Designing a nanobody against the toxin RelE

A tyrosine on a helix, flanked by other hydrophobic residues and with charged side chains nearby, marks this site on RelE, the toxin of a bacterial addiction module. The binder is a nanobody, with three variable loops (CDR1 to CDR3) on a supporting framework.

Target sequence: MRPERPLLWVASSKRDYREFPSRVQDGFGFELYLAQTGQHPPSAKPLRGFGSGTLELVEDFDGDTYRTVYTVRFGEAIYVLHAFKKKSKRGIKTPQSDIDLIRRRLRDAEQDHAQRFKKESKR

Starting nanobody: QLQLVESGGGLVQAGGSMRLSCAASRNFFFYFMGWHRQAPGKQRELVAKIIRDYTDYADSVKGRFTISRDNTKNTVYLQMNSLKVEDTAVYYCAAWRPGGYEEYWGQGTQVTVSS

A model of the two together, with the target as the first chain:
């Protein structure tokens, strides 16, 4: 079988994702699988201000826009940082409160990665 | 709630072919659908999986087994060719979301390959 990096959910990101319409969860589920196998999901774009390793997926459904932000920065895993609904259809910037949450959860992901995938060298 | 029902199993001669079907009670388009098998005295193993148009196979069945999906019928198929005695097992259909464990299981269908 092709190797798949584990998909790890930071804080409430899985709960928030599970509140999306089923069609949205299905669409993101496919794209997250592509990311896990090292492929580029079709809707993935780097999130502005976060470098090239933190990306946003987009799904439009029934007049609403849904976003899922994940990072591949930490090597052994894909971390899902935030899942949220945005009512704008015109490409308005991600609200600052969502940006602040993503930054905090990126730090949480870094800490989790250091603990979960700790190397045994030097110990 | 997803319900899965397997069919198509039975007795087949070595070198023969068989197609298994797994009917799903609803369409979960971006769920993984997969086939596991469990031979007597062995652990259950994943042999094939599909999500959308992406497929993957255990090395033991590559080139002999083909997984496919008909979304209009909510059905997943396992075409098994060049069957060997060691393919004898109960075959289970399963479904799961990416990053999860298998959430839904069928009851299984017996495949017996005779020499």
């Amino acid at each position: 079988m092709r190797p798949e990096r584990p998909l790890l959910w930071v804080a409430s990101s899985k709960r928030d994702y599970r509140e999306f319409p089923s069609r949205v969860q299905d669409g993101f589920g496919f794209e997250l699988y592509l990311a896990q196998t090292g492929q580029h999901p079709p809707s993935a774009k780097p999130l502005r201000g976060f470098g090239s390793g933190t990306l946003e997926l987009v799904e439009d459904f029934d007049g609403d826009t849904y976003r899922t932000v994940y990072t591949v920065r930490f090597g052994e895993a894909i971390y899902v940082l935030h899942a949220f609904k945005k009512k704008s259809k015109r490409g308005i910037k991600t609200p600052q409160s969502d940006i602040d949450l993503i930054r905090r959860r990126l730090r949480d992901a870094e800490q989790d990665h250091a603990q979960r995938f700790k190397k045994e060298s030097k110990r | 709630q997803l319900q899965l029902v397997e069919s198509g199993g039975g007795l087949v001669q070595a070198g023969g072919s068989m197609r298994l079907s797994c009917a799903a009670s609803r369409n979960f388009f971006f769920y993984f659908m997969g086939w596991h098998r469990q031979a007597p005295g062995k652990q259950r193993e994943l042999v094939a999986k599909i999500i959308r148009d992406y497929t993957d196979y255990a090395d033991s069945v590559k080139g002999r087994f083909t997984i496919s999906r008909d979304n209009t019928k909510n059905t997943v198929y396992l075409q098994m060719n060049s069957l060997k005695v060691e393919d004898t097992a109960v075959y289970y259909c399963a479904a799961w979301r990416p990053g999860g464990y298998e959430e839904y299981w069928g009851q299984g269908t017996q495949v017996t390959v005779s020499s």

Every structure and binding outcome here is computed, and nothing is measured. Residues are numbered sequentially along each chain, not by an antibody scheme.

At the start, the binder's CDR2 meets target Phe30, Tyr33 and Leu34 and the target's N-terminus. CDR1 touches target Asp26 and Tyr33, and CDR3 rests against target Gly29. Each step makes one substitution in the best design so far, called the reference.

Step 1. Binder Ile51, in CDR2, rests against target Phe30. What does Ile51→Glu do?

Prediction: The variant is a far poorer predicted binder, with no reliable placement on the target. A carboxylate probably pays heavily for shedding water beside an aromatic ring.

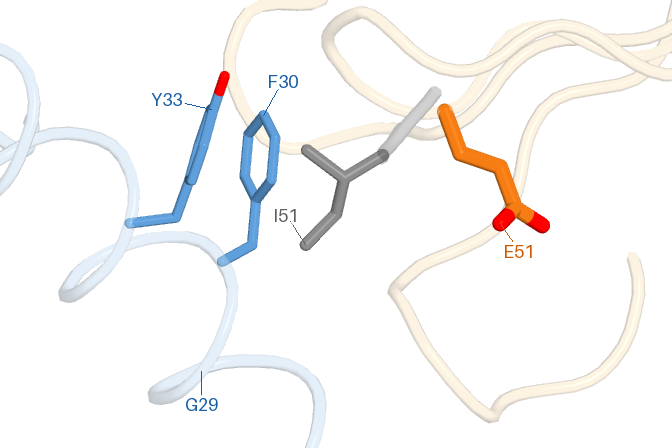
Ile51→Glu near target Gly29, Phe30 and Tyr33, with the old side chain gray, the new one orange and target residues blue. The close-ups each come from a single predicted structure, whose polar contacts are dashed; the text goes by what most predictions agree on, which may be fewer bonds.

Step 2. Its CDR2 neighbor Arg52 also touches target Phe30. How does Arg52→Gly fare?

Prediction: It gives a much poorer predicted binder, and the complex cannot be modelled with confidence. Glycine removes the side chain that meets the ring and may also loosen the loop.

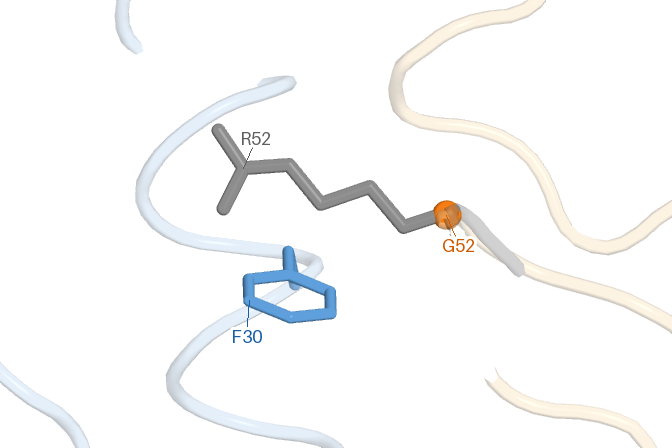
Arg52→Gly beside target Phe30, with the variant laid onto the earlier pose.

Step 3. In CDR1, binder Phe32 lies against target Tyr33. What follows from Phe32→Ile?

Prediction: This is a better predicted binder and becomes the reference. Ile32 keeps the contact, and binder Pro98 now reaches Tyr33 too. The smaller side chain may let both loops settle around the tyrosine.

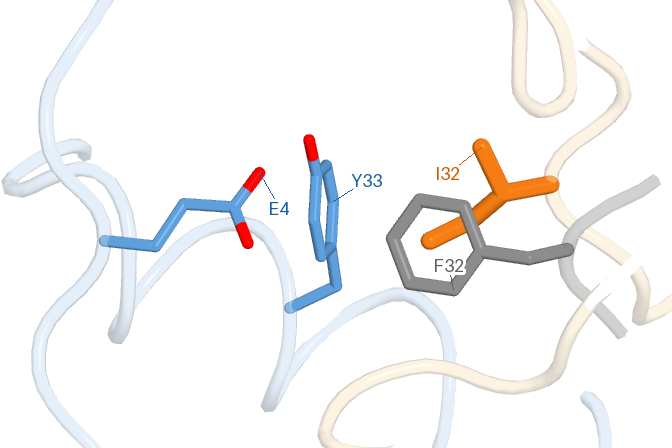
Phe32→Ile with target Glu4 and Tyr33.

Step 4. Binder Ile51 now touches both Phe30 and Tyr33 of the target. What happens with Ile51→Phe?

Prediction: A far poorer predicted binder results, with no dependable binding position. Phenylalanine is still hydrophobic, but its ring is probably too bulky for this space.

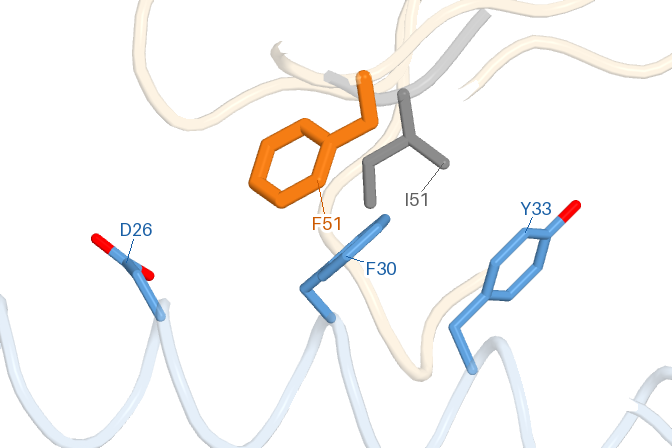
Ile51→Phe with target Asp26, Phe30 and Tyr33.

Step 5. Against the same two target rings, how does Ile51→Leu compare?

Prediction: It is a much poorer predicted binder, so Ile51 stays. Leucine touches both rings, and binder Tyr54 gains contact with target Phe30, so the contacts do not explain the loss. The three substitutions together suggest that isoleucine's exact shape matters.

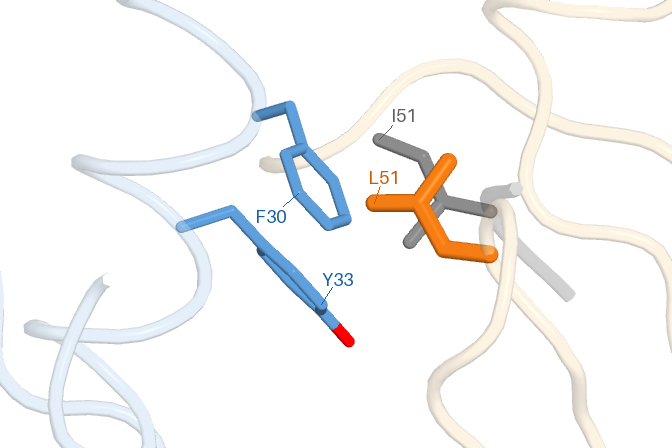
Ile51→Leu with target Phe30 and Tyr33.

Step 6. The binder's own Phe30, in CDR1, leans on target Asp26. What does Phe30→Tyr change?

Prediction: The variant is about as good a predicted binder, and the reference stands. Tyrosine keeps the contact and adds a hydrogen bond to target Arg23, perhaps only replacing bonds to water.

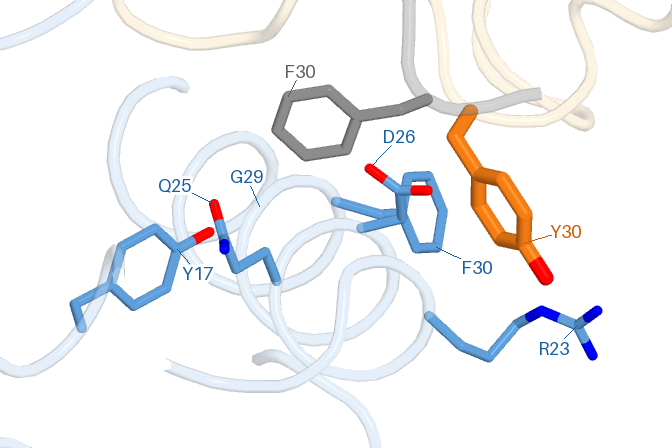
Binder Phe30→Tyr with target residues including Arg23, Gln25 and Asp26.

Step 7. Binder Pro98, in CDR3, sits against target Gly29 and Tyr33. What is the effect of Pro98→Arg?

Prediction: Arginine makes a far poorer predicted binder, whose position on the target is uncertain. A compact proline plausibly suits the close approach that a helix glycine allows, whereas a long, charged side chain does not.

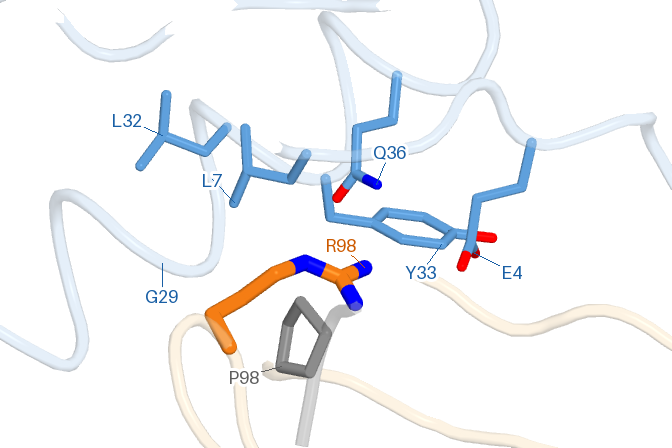
Pro98→Arg with target residues including Gly29, Leu32 and Tyr33.

Step 8. In CDR2, binder Lys49 touches target Met1, forms a salt bridge with Glu4 and hydrogen-bonds to Tyr33. How does Lys49→Gln turn out?

Prediction: This is a much poorer predicted binder, and no trustworthy complex emerges. Glutamine is shorter and neutral, so it cannot form the salt bridge and may not reach the other partners.

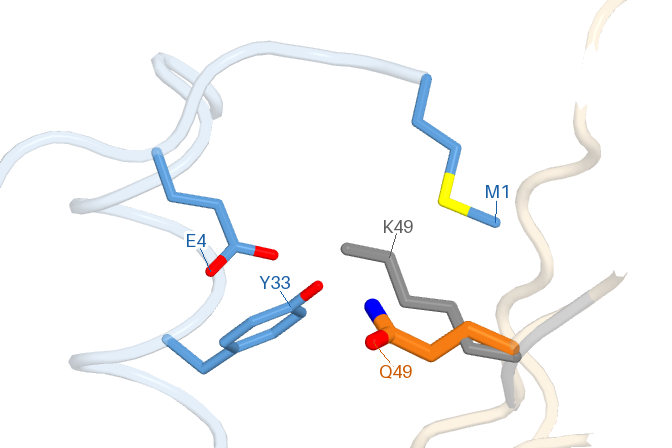
Lys49→Gln with target Met1, Glu4 and Tyr33, the variant overlaid on the earlier pose.

Step 9. Binder Gly100, in CDR3, has no consistent contact with the target. What does Gly100→Glu do?

Prediction: It yields a better predicted binder, the new reference. Glu100 forms salt bridges with target Lys14 and Arg18, so complementary charge is a likely reason. Elsewhere, binder Phe29 gains contact with target Arg23 and Asp26, and binder Arg52 pairs with that aspartate.

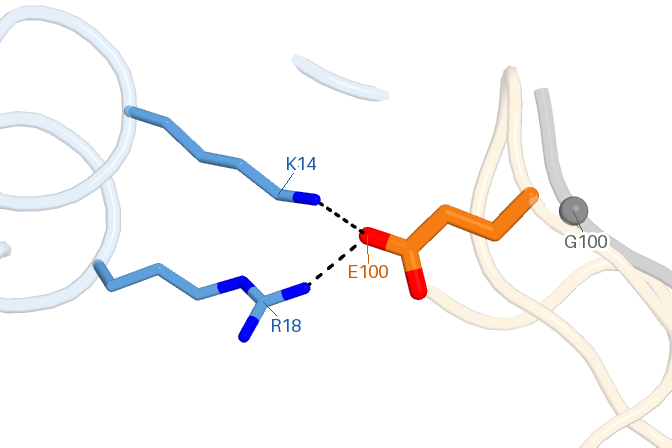
Gly100→Glu with target Lys14 and Arg18.

Step 10. Binder Phe30 now touches target Ser22, Gln25 and Asp26, with a backbone hydrogen bond to Asp26. What comes of Phe30→Glu?

Prediction: The variant is neither a better nor a poorer predicted binder, and Phe30 stays. Glutamate touches only Asp26. Since tyrosine is also tolerated, this side chain's identity seems to matter little.

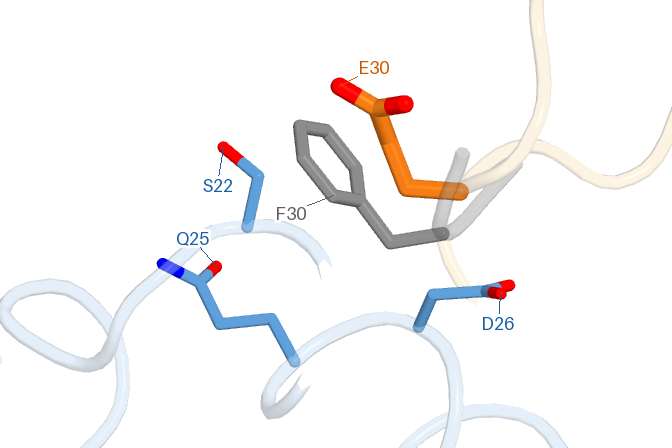
Binder Phe30→Glu with target Ser22, Gln25 and Asp26.

Step 11. Binder Lys49 still engages target Met1, Glu4 and Tyr33. What happens with Lys49→Thr?

Prediction: The result is a far poorer predicted binder. Threonine only grazes Tyr33, and the nanobody shifts. Its framework Leu46 moves from target Met1 to Pro3, and its Phe29 loses contact, although its Tyr54 gains target Phe30. As with glutamine, the missing length and charge are probably responsible.

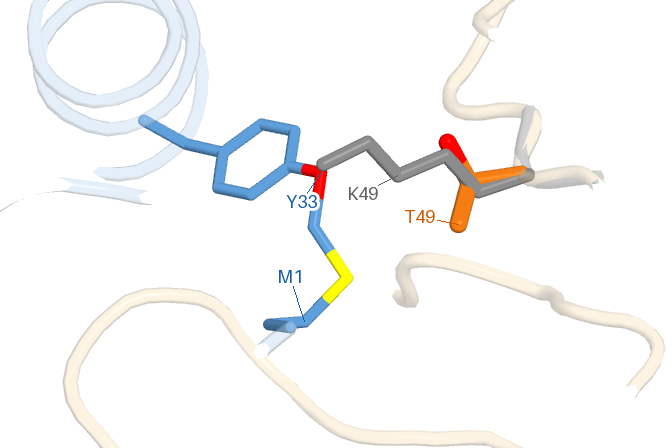
Lys49→Thr with target Met1 and Tyr33, the old binder laid onto the new pose.

Step 12. Binder Glu100 pairs with target Lys14 and Arg18. How does Glu100→Tyr fare?

Prediction: It is a poorer predicted binder, so Glu100 remains. Tyrosine lies against Arg18 and hydrogen-bonds to target Gln25, apparently too little to replace the salt bridges. Among other changes, binder Phe29 loses its contacts and binder Arg97 replaces Arg52 as the partner of target Asp26.

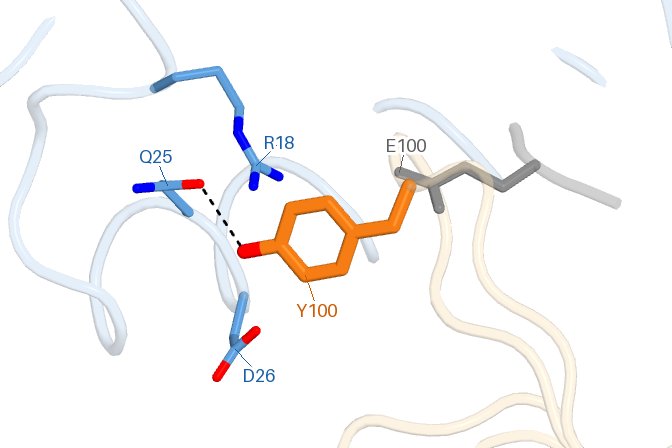
Glu100→Tyr with target Arg18, Gln25 and Asp26, the old binder overlaid on the new pose.

Step 13. In CDR3, binder Gly99 only brushes target Leu7 and Gln36. What follows from Gly99→Leu?

Prediction: Leucine gives a better predicted binder and is carried forward. It nestles against target Leu7, Trp9, Tyr17 and Gly29, probably burying hydrophobic surface that glycine leaves uncovered. Binder Arg97 takes over the salt bridge to target Asp26 from Arg52, and binder Phe30 reaches target Arg23 as binder Phe29 loses its contacts.

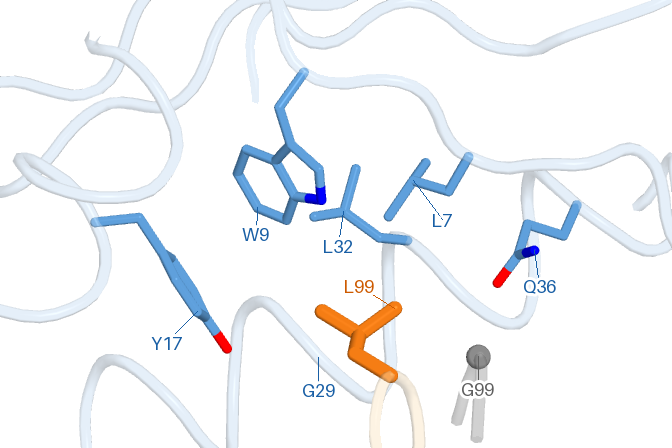
Gly99→Leu with target residues including Leu7, Trp9, Tyr17 and Gly29, the old binder laid onto the new pose.

Step 14. Binder Phe29, in CDR1, now has no lasting contact with the target. What does Phe29→Leu change?

Prediction: The two designs are comparable predicted binders, and the reference is kept. Leucine makes no steady contact either, which likely explains the indifference.

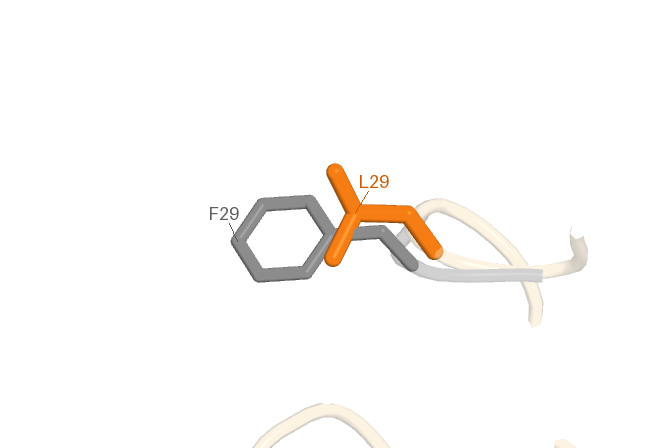
Phe29→Leu, with no target residue close enough to draw.

Step 15. Binder Asp56, in CDR2, touches target Met1 and Arg2 and hydrogen-bonds to the Arg2 backbone. What is the effect of Asp56→Trp?

Prediction: The variant is a poorer predicted binder. Tryptophan merely skims target Pro3, and binder Lys49 loses contact with Met1. The large ring seems unable to hold the N-terminus as aspartate does.

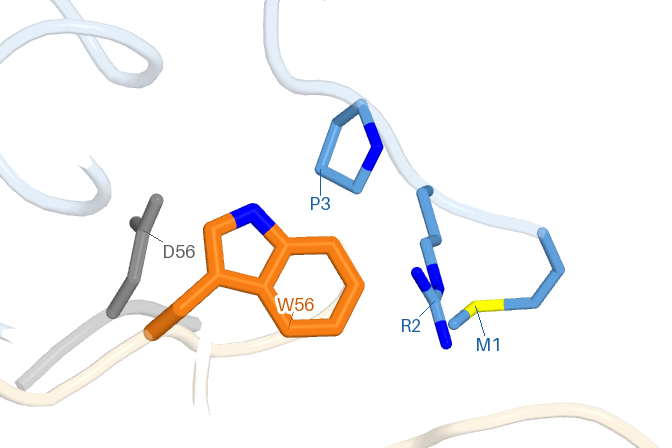
Asp56→Trp with target Met1, Arg2 and Pro3.

Step 16. At the same contact with target Met1 and Arg2, how does Asp56→Glu compare?

Prediction: It makes a far poorer predicted binder. Glutamate retains both contacts and the hydrogen bond, so these leave the drop unexplained. Its extra methylene might impose strain.

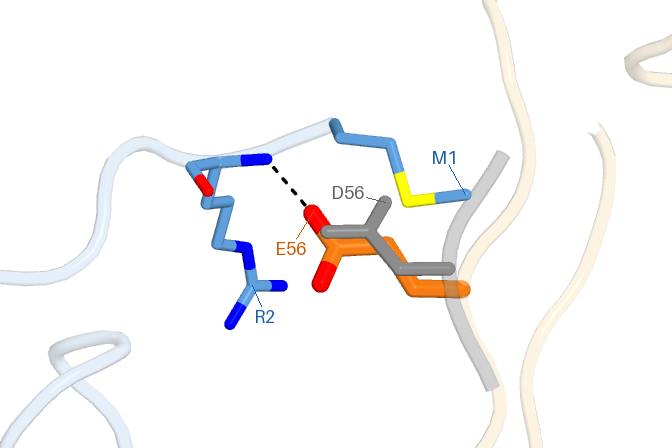
Asp56→Glu with target Met1 and Arg2.

Step 17. With binder Asp56 still against target Met1 and Arg2, what does Asp56→Gln do?

Prediction: A poorer predicted binder results, and Asp56 stays. Glutamine touches target Met1 and Thr37 but loses Arg2, while binder Leu99 loses target Trp9. All three replacements are larger than aspartate, suggesting that a short side chain fits best.

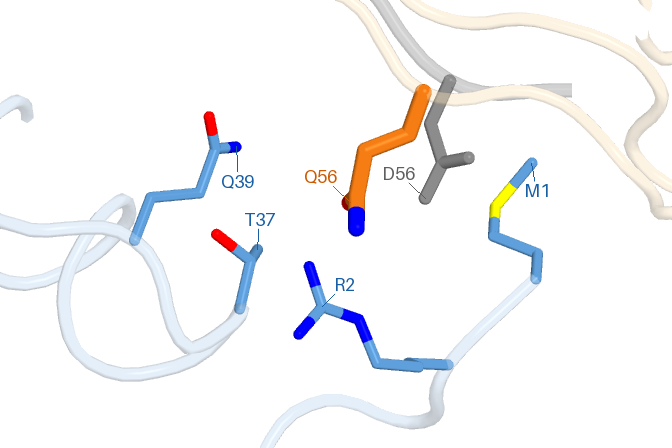
Asp56→Gln with target Met1, Arg2, Thr37 and Gln39.

Step 18. Binder Arg97, in CDR3, forms a salt bridge with target Asp26. How does Arg97→Lys turn out?

Prediction: This is a better predicted binder and becomes the reference. Lysine keeps the bridge and also packs against Asp26. Binder Phe30 gains target Gly27, and the backbone of binder Leu99 hydrogen-bonds to target Arg18. The smaller cation may seat the loop more closely, even though binder Glu100 now lies near the like charge of Asp26.

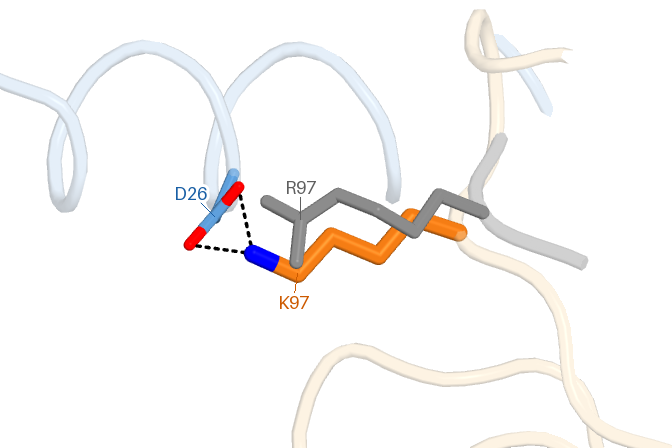
Arg97→Lys with target Asp26.

Step 19. Binder Met33, in CDR1, makes no regular contact with the target. What comes of Met33→Ile?

Prediction: As a predicted binder it is essentially unchanged, so Met33 is retained. Isoleucine also stays off the target, which probably accounts for the result.

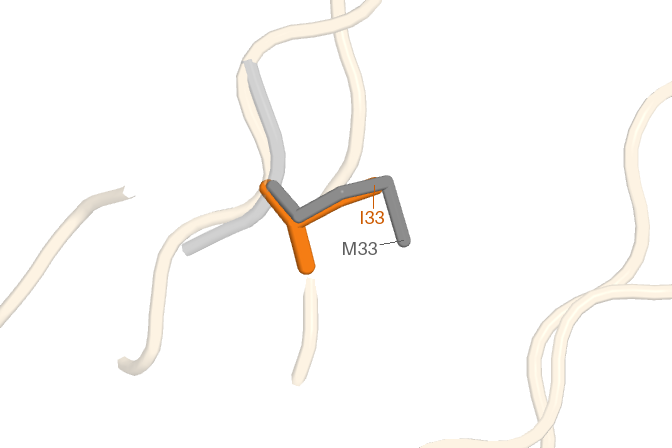
Met33→Ile, with no target residue near enough to show.

The best design overall is the reference from step 18, carrying Phe32→Ile + Arg97→Lys + Gly99→Leu + Gly100→Glu. It is a far better predicted binder than the starting nanobody, and its interface is modelled with confidence.

Final nanobody: QLQLVESGGGLVQAGGSMRLSCAASRNFFFYIMGWHRQAPGKQRELVAKIIRDYTDYADSVKGRFTISRDNTKNTVYLQMNSLKVEDTAVYYCAAWKPLEYEEYWGQGTQVTVSS

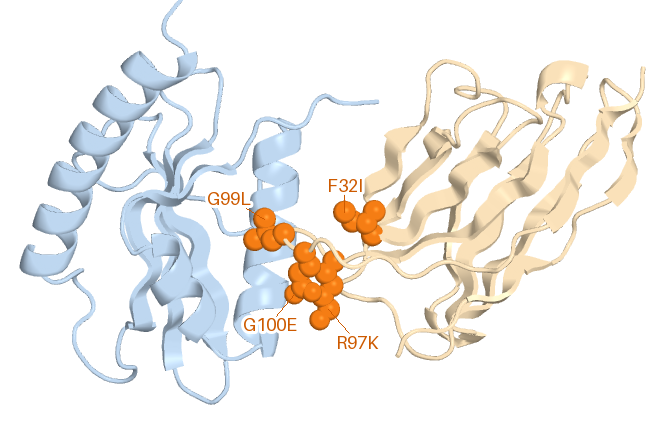
The whole final complex, with the target pale blue, the binder pale orange and side chains that differ from the start as orange spheres.

Against this target, the predictions favor compact hydrophobic side chains around its Gly29, Phe30 and Tyr33, supplied by binder Ile32, Ile51 and Pro98, with binder Arg52 and the untested Tyr54 also covering target Phe30. At the target's N-terminus they favor a long cation at binder position 49 and a short acid at 56. In CDR3 they favor lysine at 97 against target Asp26, and leucine at 99 against target Leu7, Trp9 and Tyr17. Glutamate is preferred at 100, although its salt bridges are absent from the final model, so its value there is less certain.

Binder positions 29, 30 and 33 tolerate the substitutions tried, without gain. The predictions argue against neutralizing Lys49, removing the Arg52 side chain, enlarging Asp56, or placing charge at 51 or 98. Even conservative substitutions call for caution, since Ile51→Leu and Asp56→Glu keep their contacts yet give far poorer predicted binders.